A patch of protein surface that mixes greasy and charged side chains sets a binder two chemical tasks. It has to cover the nonpolar groups, and it has to compensate any polar group it takes away from water. The site here is such a patch, mostly helical, with methionine, leucine and isoleucine near lysines and glutamates. It belongs to a DsrE family protein from Synergistales, and the sequence may represent just one domain.

Target: MSADTSGQLLVLWTSTERETVDNMVFLYTMNSKIKGWWEEVTLLIWGSTARLVAEDETIRENIQGFLENGIRVIACRKCAENLGVAEKLESMGIEVFYTGEFLTEWMKSGKALLSV

The binder is a nanobody, with the binding loops CDR1, CDR2 and CDR3.

Starting design: DVQLVESGGGLVQPGGSLRLSCAASGRTSSHFAVGWFRQAPGKAREFVVAIISDNFTLDAVSLEGRFTISRDNAKNTVYLQINSLRPEDTAVYYCASPEPGRGLRLDEPENYKYWGQGTLVTVSS

Computed backbone of the complex, before any changes:
């Protein structure tokens, strides 16, 4: 009937600590998709990570790798606007919108959430 | 539209080594995935290894780590190093790439859109 929602992962990414980003957040996000652990993987940029994405070229290169390999990348518009980076994130192909209702519905539907 | 061209196949003795190349052209990037598959006569196409970057590779477990993949972004070329060759490694080797942006596990040939012509590796004593 409908698709199995157990195959969907949302990674809520708020930590800017670089070793955690490189060795956990980005590592798990990419491997989850390319190794088939999750059918659908979404990375949600929220908080100061929006500035990190806008300002760090190595981080931007990783985001492009996610987009090219079928990982959905979305960002909180309010945070991005408060930090002055919304247009930069949109220019990279990141979906920027008011994500509060999206996150709330995600959690209420019982789909997998990894908060980092 | 991506074009992939394999090279480097040939006849080798058991225990030898060989390096295959996959040159990419057309709409490519430093982050596009490349997978290697092989097909022996009368057999199904078998996943060998895939790469997105040096930090993101996926190997077929059954090949015991004898196959090593790398890429040179300046040349848009992916290399497959095959070590400790065995007669059962005899096959046509294909490189392939998925359509960018599609959700993909990399070990399934159905997820690959662009395929090279293949290069024959023959292992015989």
């Amino acid at each position: 009937m409908s698709a199995d929602t157990s195959g969907q992962l949302l990674v809520l990414w708020t930590s800017t600590e670089r070793e955690t980003v490189d060795n956990m957040v980005f590592l798990y996000t990419m491997n989850s998709k390319i190794k088939g652990w999750w059918e659908e993987v979404t990375l949600l940029i929220w908080g100061s990570t929006a500035r990190l994405v806008a300002e760090d070229e190595t981080i931007r290169e990783n985001i492009q790798g996610f987009l090219e390999n079928g990982i959905r990348v979305i960002a909180c518009r309010k945070c991005a606007e408060n930090l002055g980076v919304a247009e930069k994130l949109e220019s990279m192909g990141i979906e920027v919108f008011y994500t509060g209702e999206f996150l709330t519905e995600w959690m209420k539907s019982g789909k997998a959430l990894l908060s980092v | 539209d991506v074009q992939l061209v394999e090279s480097g196949g040939g006849l080798v003795q058991p225990g030898g080594s060989l390096r295959l190349s996959c040159a990419a052209s057309g709409r490519t990037s430093s982050h596009f995935a490349v997978g290697w598959f092989r097909q022996a006569p009368g057999k199904a196409r078998e996943f060998v290894v895939a790469i997105i970057s040096d930090n993101f590779t996926l190997d077929a477990v059954s090949l015991e780590g004898r196959f090593t993949i790398s890429r040179d972004n300046a040349k848009n070329t992916v290399y497959l190093q095959i070590n400790s060759l065995r007669p059962e490694d005899t096959a046509v080797y294909y490189c392939a790439s998925p359509e960018p942006g599609r959700g993909l596990r990399l070990d399934e040939p159905e997820n690959y859109k662009y395929w090279g012509q293949g290069t024959l590796v023959t292992v015989s004593s």

Residues are numbered sequentially along each chain, not by an antibody scheme. All structures and binding effects described here are model predictions, and none is an experimental measurement. Each round makes a mutation in the best design so far and is compared with that design.

## Round 1: H31D

Problem: What does H31D, an acidic substitution in CDR1, do?

Solution: It is predicted to be very harmful and is dropped. The binder's H31 packs against the target's E61 and G65 and hydrogen-bonds to the E61 backbone, while its own backbone bonds to the target's N69. With aspartate, the model finds no reliable binding arrangement. A negative charge may be unwelcome so near glutamate.

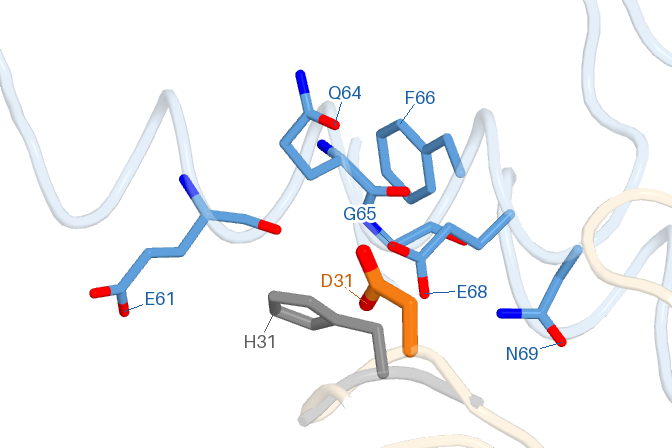
H31D laid onto the earlier design's pose near target E61, G65 and N69, with the old side chain gray, the new one orange and target residues blue. These views use one predicted model apiece and draw its polar contacts as dashes; a bond that most other predictions lack is treated as absent in the text.

## Round 2: L58D

Problem: How does the design respond to L58D in CDR2?

Solution: Computed binding goes up, and L58D is carried forward. Leucine rests against the target's K35, whereas aspartate forms a salt bridge with it. Pairing with the lysine's charged tip appears to be worth more than nonpolar contact.

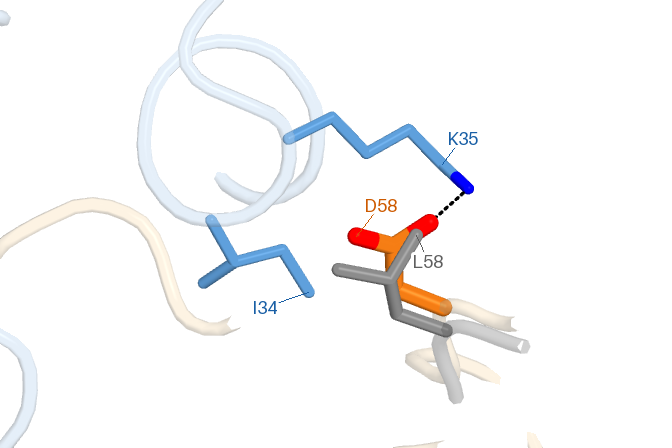
L58D beside target I34 and K35.

## Round 3: G103Q

Problem: What happens when G103Q adds a side chain to CDR3?

Solution: The design ranks worse, so glycine stays. Both residues make a backbone hydrogen bond to the target's K33, and glutamine adds no new contact. Elsewhere, the binder's R27 loses a salt bridge to the target's E68, suggesting that the effect spreads beyond this loop.

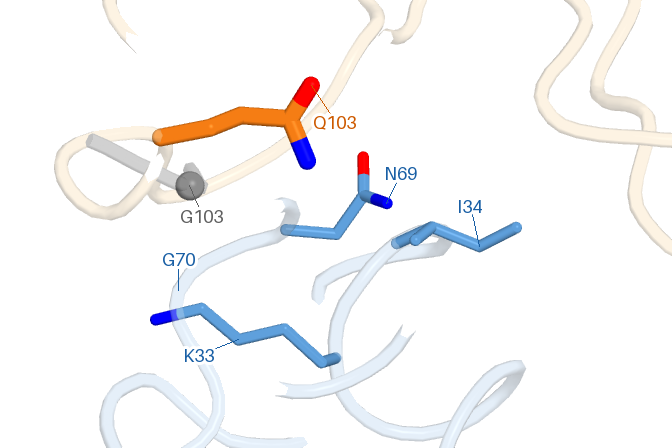
G103Q with target K33, I34, N69 and G70.

## Round 4: H31K

Problem: What does H31K, a positive charge in CDR1, bring?

Solution: The modelled interaction gets much weaker, and the mutation is discarded. Histidine lies against the target's E61, Q64 and G65, while the lysine variant has no dependable pose. A nearby glutamate is evidently no guarantee that a basic residue will fit.

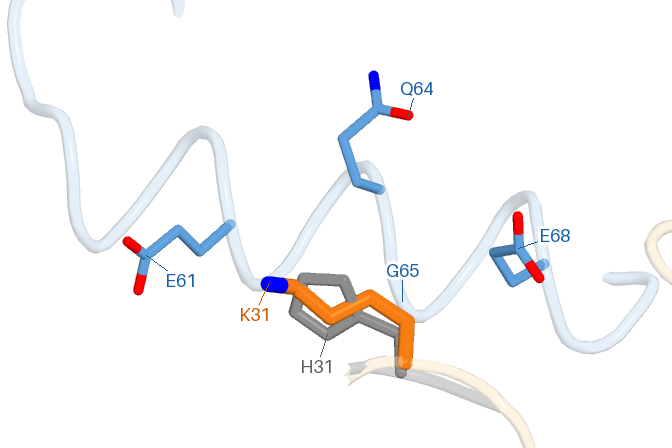
H31K near target E61, Q64, G65 and E68.

## Round 5: G101E

Problem: How does CDR3 take the mutation G101E?

Solution: Computed binding drops sharply, and glycine is retained. The binder's G101 makes a backbone-to-backbone hydrogen bond with the target's E68, and the variant cannot be placed with confidence. Such a close approach may leave little room for a side chain, especially one sharing E68's charge.

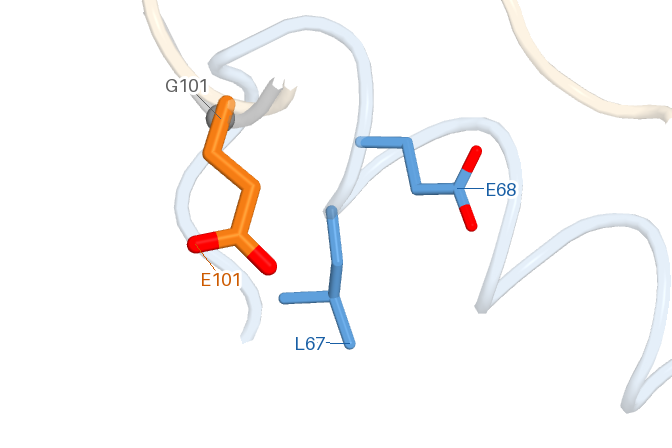
G101E next to target L67 and E68.

## Round 6: L104G

Problem: What follows when L104G removes a side chain from CDR3?

Solution: The design ranks far better and becomes the best so far. Leucine only grazes the target's K33, and glycine grazes K33, I34 and N69. The binder's G103 actually loses its hydrogen bond to K33, and its F56 loses contact with the target's F26. These contacts don't explain the gain, though glycine may let the loop settle with less strain.

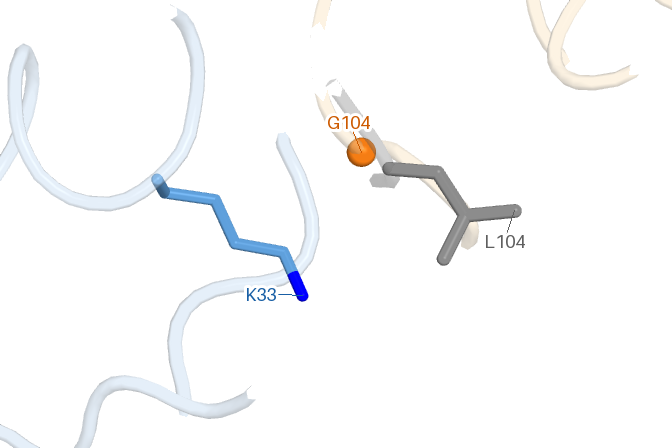
L104G near target K33.

## Round 7: E108R

Problem: Does the charge reversal E108R in CDR3 matter?

Solution: It is predicted to be harmless but no help, and is not kept. Neither glutamate nor arginine makes lasting contact with the target, which probably explains the indifference to charge.

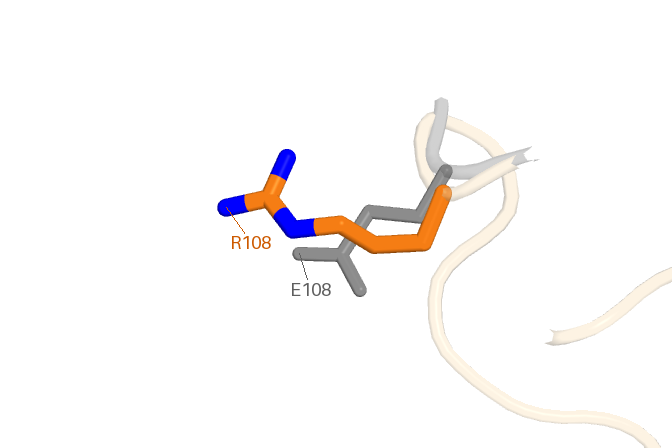
E108R, with no target residue close enough to be drawn.

## Round 8: G103N

Problem: How does the small amide introduced by G103N fare in CDR3?

Solution: Computed binding goes down, so glycine remains. It only brushes the target's K33, N69 and G70. Asparagine packs against and hydrogen-bonds to N69 and restores the backbone bond to K33, while the binder's R105 gains contact with the target's K35. The added contacts don't account for the decline, which may reflect a cost in loop shape.

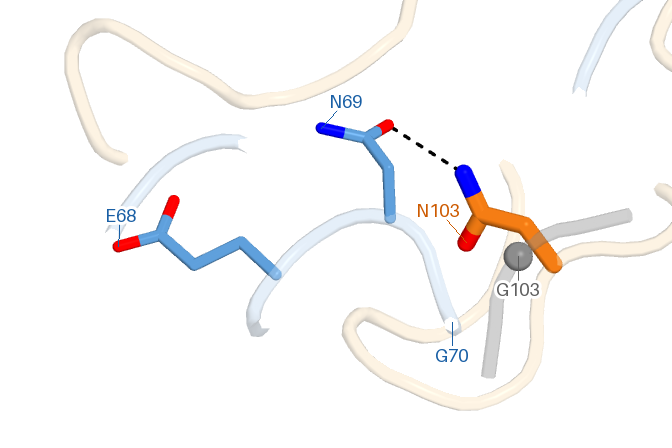
G103N with target E68, N69 and G70.

## Round 9: H31R

Problem: What is the effect of H31R in CDR1?

Solution: The design ranks about the same, and histidine stays. Arginine keeps the backbone bond to the target's N69, packs against E61 and G65, and hydrogen-bonds to N62 in place of the E61 backbone. The binder's F56 also regains the target's F26. Since lysine fares so differently, the flat, hydrogen-bonding group that arginine and histidine both carry may matter more than charge.

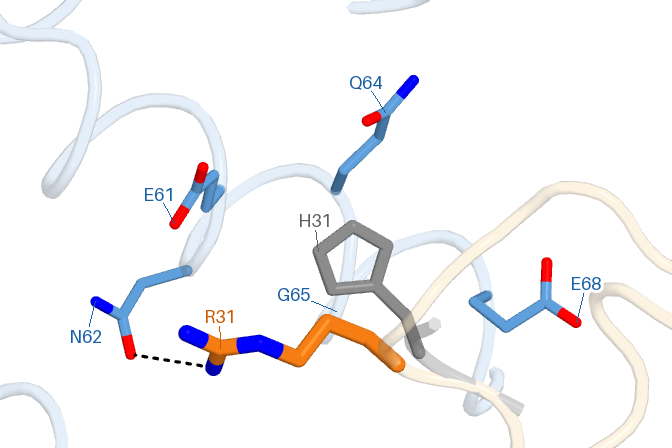
H31R among target E61, N62, Q64, G65 and E68.

## Round 10: G103P

Problem: What does stiffening CDR3 with G103P do?

Solution: The modelled interaction becomes much weaker, and proline is rejected. It packs against the target's N69, which glycine only skims, and the binder's F56 picks up the target's F26. However, proline restricts backbone angles and has no amide hydrogen, so it may prevent a shape that glycine allows.

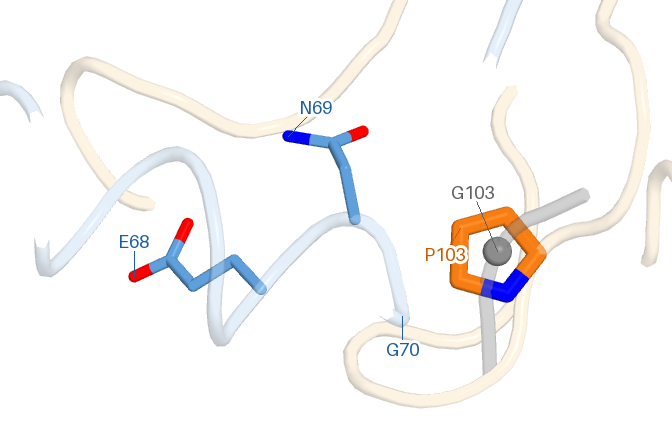
G103P beside target E68, N69 and G70.

## Round 11: F56L

Problem: What comes of F56L, which swaps one hydrophobic residue for another in CDR2?

Solution: The design ranks far worse, and phenylalanine stays. Its ring covers the target's L27 and M30, whereas leucine reaches only M30. This greasy patch seems to need the broader side chain.

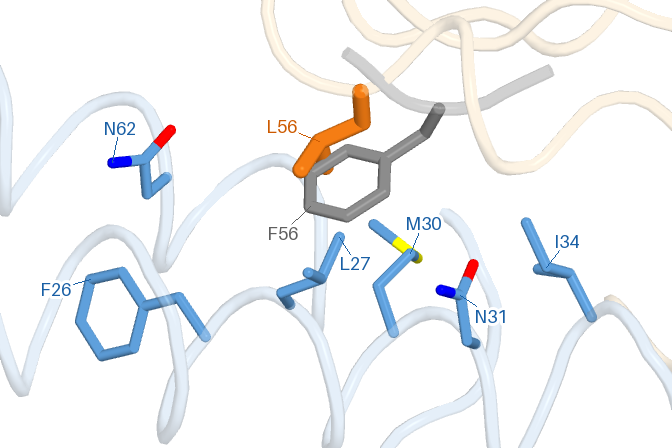
F56L facing target F26, L27, M30 and I34.

## Round 12: F32I

Problem: And what comes of F32I, a similar swap in CDR1?

Solution: It is predicted to be helpful and joins the best design so far. Phenylalanine barely reaches the target's E68, and isoleucine has only glancing contact with E68 and N69. The neighbors change more: the binder's A33 gains a backbone hydrogen bond to N69, while H31 gives up its bond to the target's E61 backbone and its packing against G65 and E68. Isoleucine probably acts indirectly, by repositioning the loop.

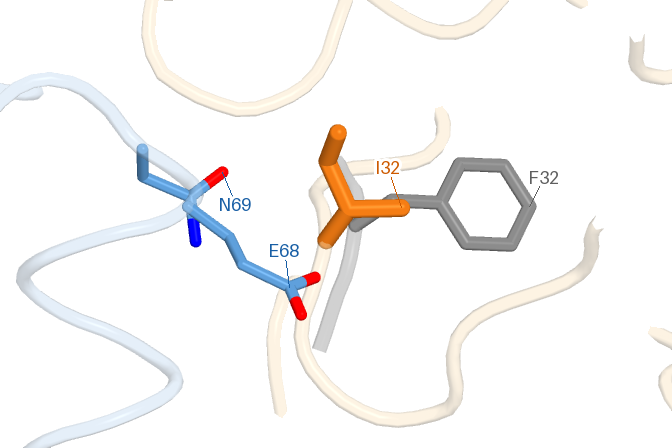
F32I near target E68 and N69.

## Round 13: G103D

Problem: How does a negative charge fare in CDR3 with G103D?

Solution: Computed binding falls steeply, and the mutation is dropped. Aspartate replaces glycine's faint contacts with a salt bridge to the target's K33, and the binder's H31 shifts its packing from the target's E61 to G65. Every replacement tried at 103 ranks worse, which suggests the loop needs glycine's compactness or flexibility more than an ion pair.

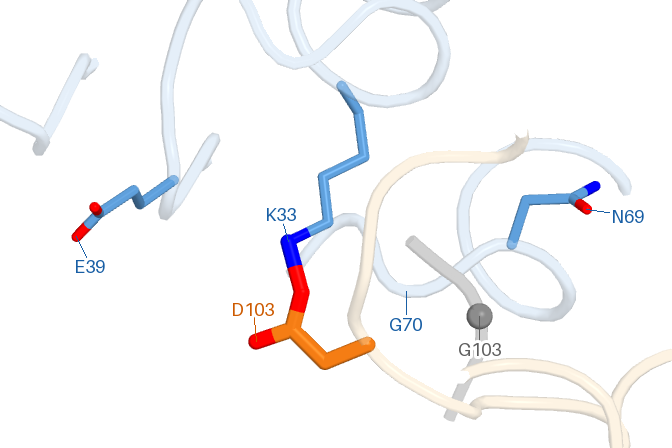
G103D with target K33, E39, N69 and G70.

## Round 14: H31G

Problem: What happens when H31G strips a side chain from CDR1?

Solution: The modelled interaction gets weaker, so histidine is kept. The backbone bond to the target's N69 survives, but packing against E61 and Q64 disappears. That packing appears useful, since the loss outweighs new contacts from the binder's F56 to the target's N31 and from the binder's T57 backbone to the target's K35.

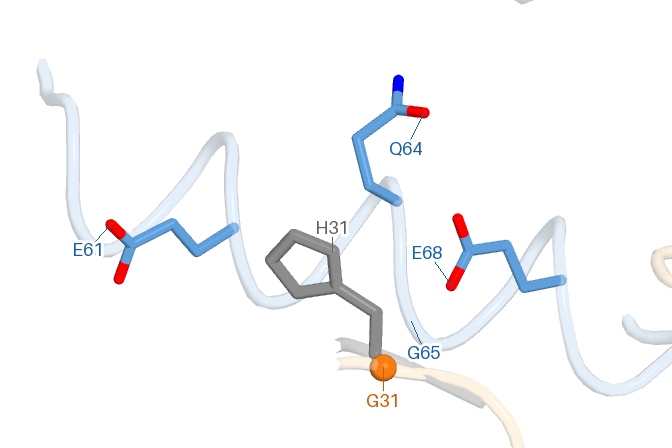
H31G near target E61, Q64, G65 and E68.

## Round 15: R105Y

Problem: How does R105Y, an aromatic substitution in CDR3, compare?

Solution: It ranks worse and is left behind. Arginine lies against the target's G36, and tyrosine touches both G36 and K35. Wider contact doesn't explain the decline, so arginine's charge or reach may contribute something less visible.

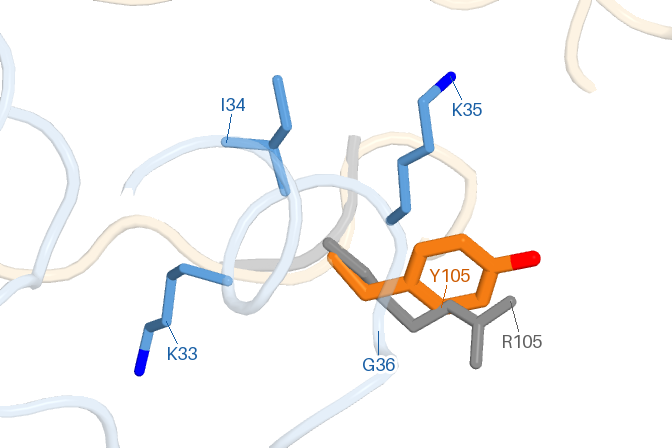
R105Y alongside target K35 and G36.

## Round 16: S29H

Problem: What does the larger side chain of S29H do in CDR1?

Solution: Computed binding is essentially unchanged, and serine stays. Its hydrogen bond to the target's E68 gives way to histidine packing. The backbones of the binder's H31 and I32 gain bonds to E68, and H31 regains the target's G65. The two arrangements look like an even trade.

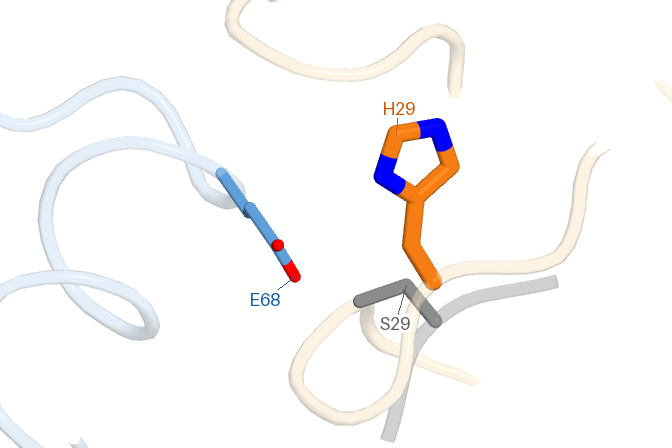
S29H beside target E68.

## Round 17: N55R

Problem: What changes with N55R in CDR2?

Solution: The mutation is predicted to be neutral and is not adopted. Asparagine has no persistent target contact, while arginine reaches the backbone of the target's D22 with a hydrogen bond. A bond at the rim competes with water and may barely repay the cost of holding a long side chain still.

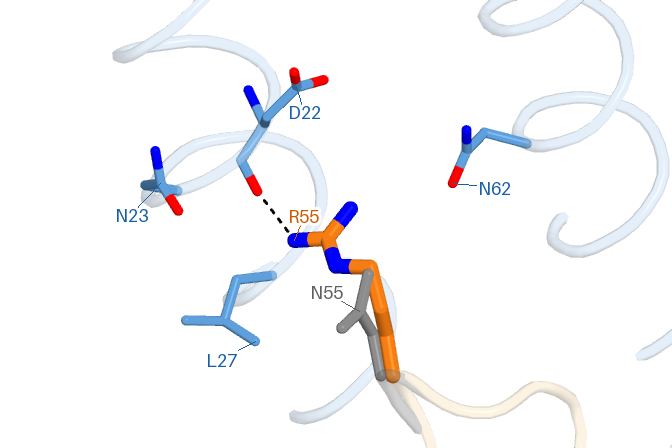
N55R with target D22, N23, L27 and N62.

## Round 18: R105L

Problem: What does the nonpolar substitution R105L do in CDR3?

Solution: It is predicted to be very harmful, so arginine stays. Like tyrosine, leucine adds contact with the target's K35 to the existing contact with G36. Both replacements remove the charge, and leucine has no polar group at all, which could explain its larger penalty.

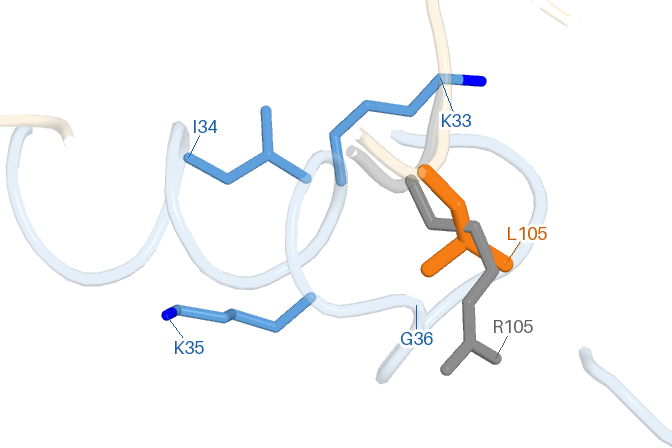
R105L alongside target K35 and G36.

## What the predictions favor

The best design overall carries L58D, L104G and F32I. It ranks far better than the start, and its interface is modelled with confidence.

Final design: DVQLVESGGGLVQPGGSLRLSCAASGRTSSHIAVGWFRQAPGKAREFVVAIISDNFTDDAVSLEGRFTISRDNAKNTVYLQINSLRPEDTAVYYCASPEPGRGGRLDEPENYKYWGQGTLVTVSS

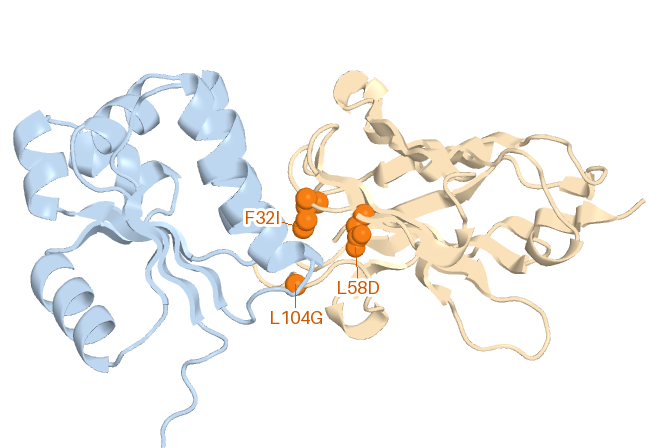
The whole final complex, with the target pale blue, the binder pale orange and side chains that differ from the start as orange spheres.

The predictions favor hydrophobic cover over the target's L27, M30 and I34, supplied by the binder's I52, F56 and L106, with a broad ring at 56. Next to that patch, an aspartate at binder position 58 suits the target's K35.

Much of the remaining interface relies on the binder's backbone: H31 and A33 bond to the target's N69, G101 to E68, and L106 to I34. The binder's S29 adds a hydrogen bond to E68. Residues that seem to shape the loops matter too, with glycine favored at 101, 103 and 104, and isoleucine over phenylalanine at 32. Position 31 prefers histidine or arginine against the helix bearing the target's E61, and 105 prefers arginine over the target's G36.

The changes to avoid are aspartate, lysine or glycine at 31, leucine at 56, glutamate at 101, a side chain at 103, and leucine or tyrosine at 105. Extra contacts alone are a poor guide on this target, where even a new salt bridge can come with much weaker predicted binding.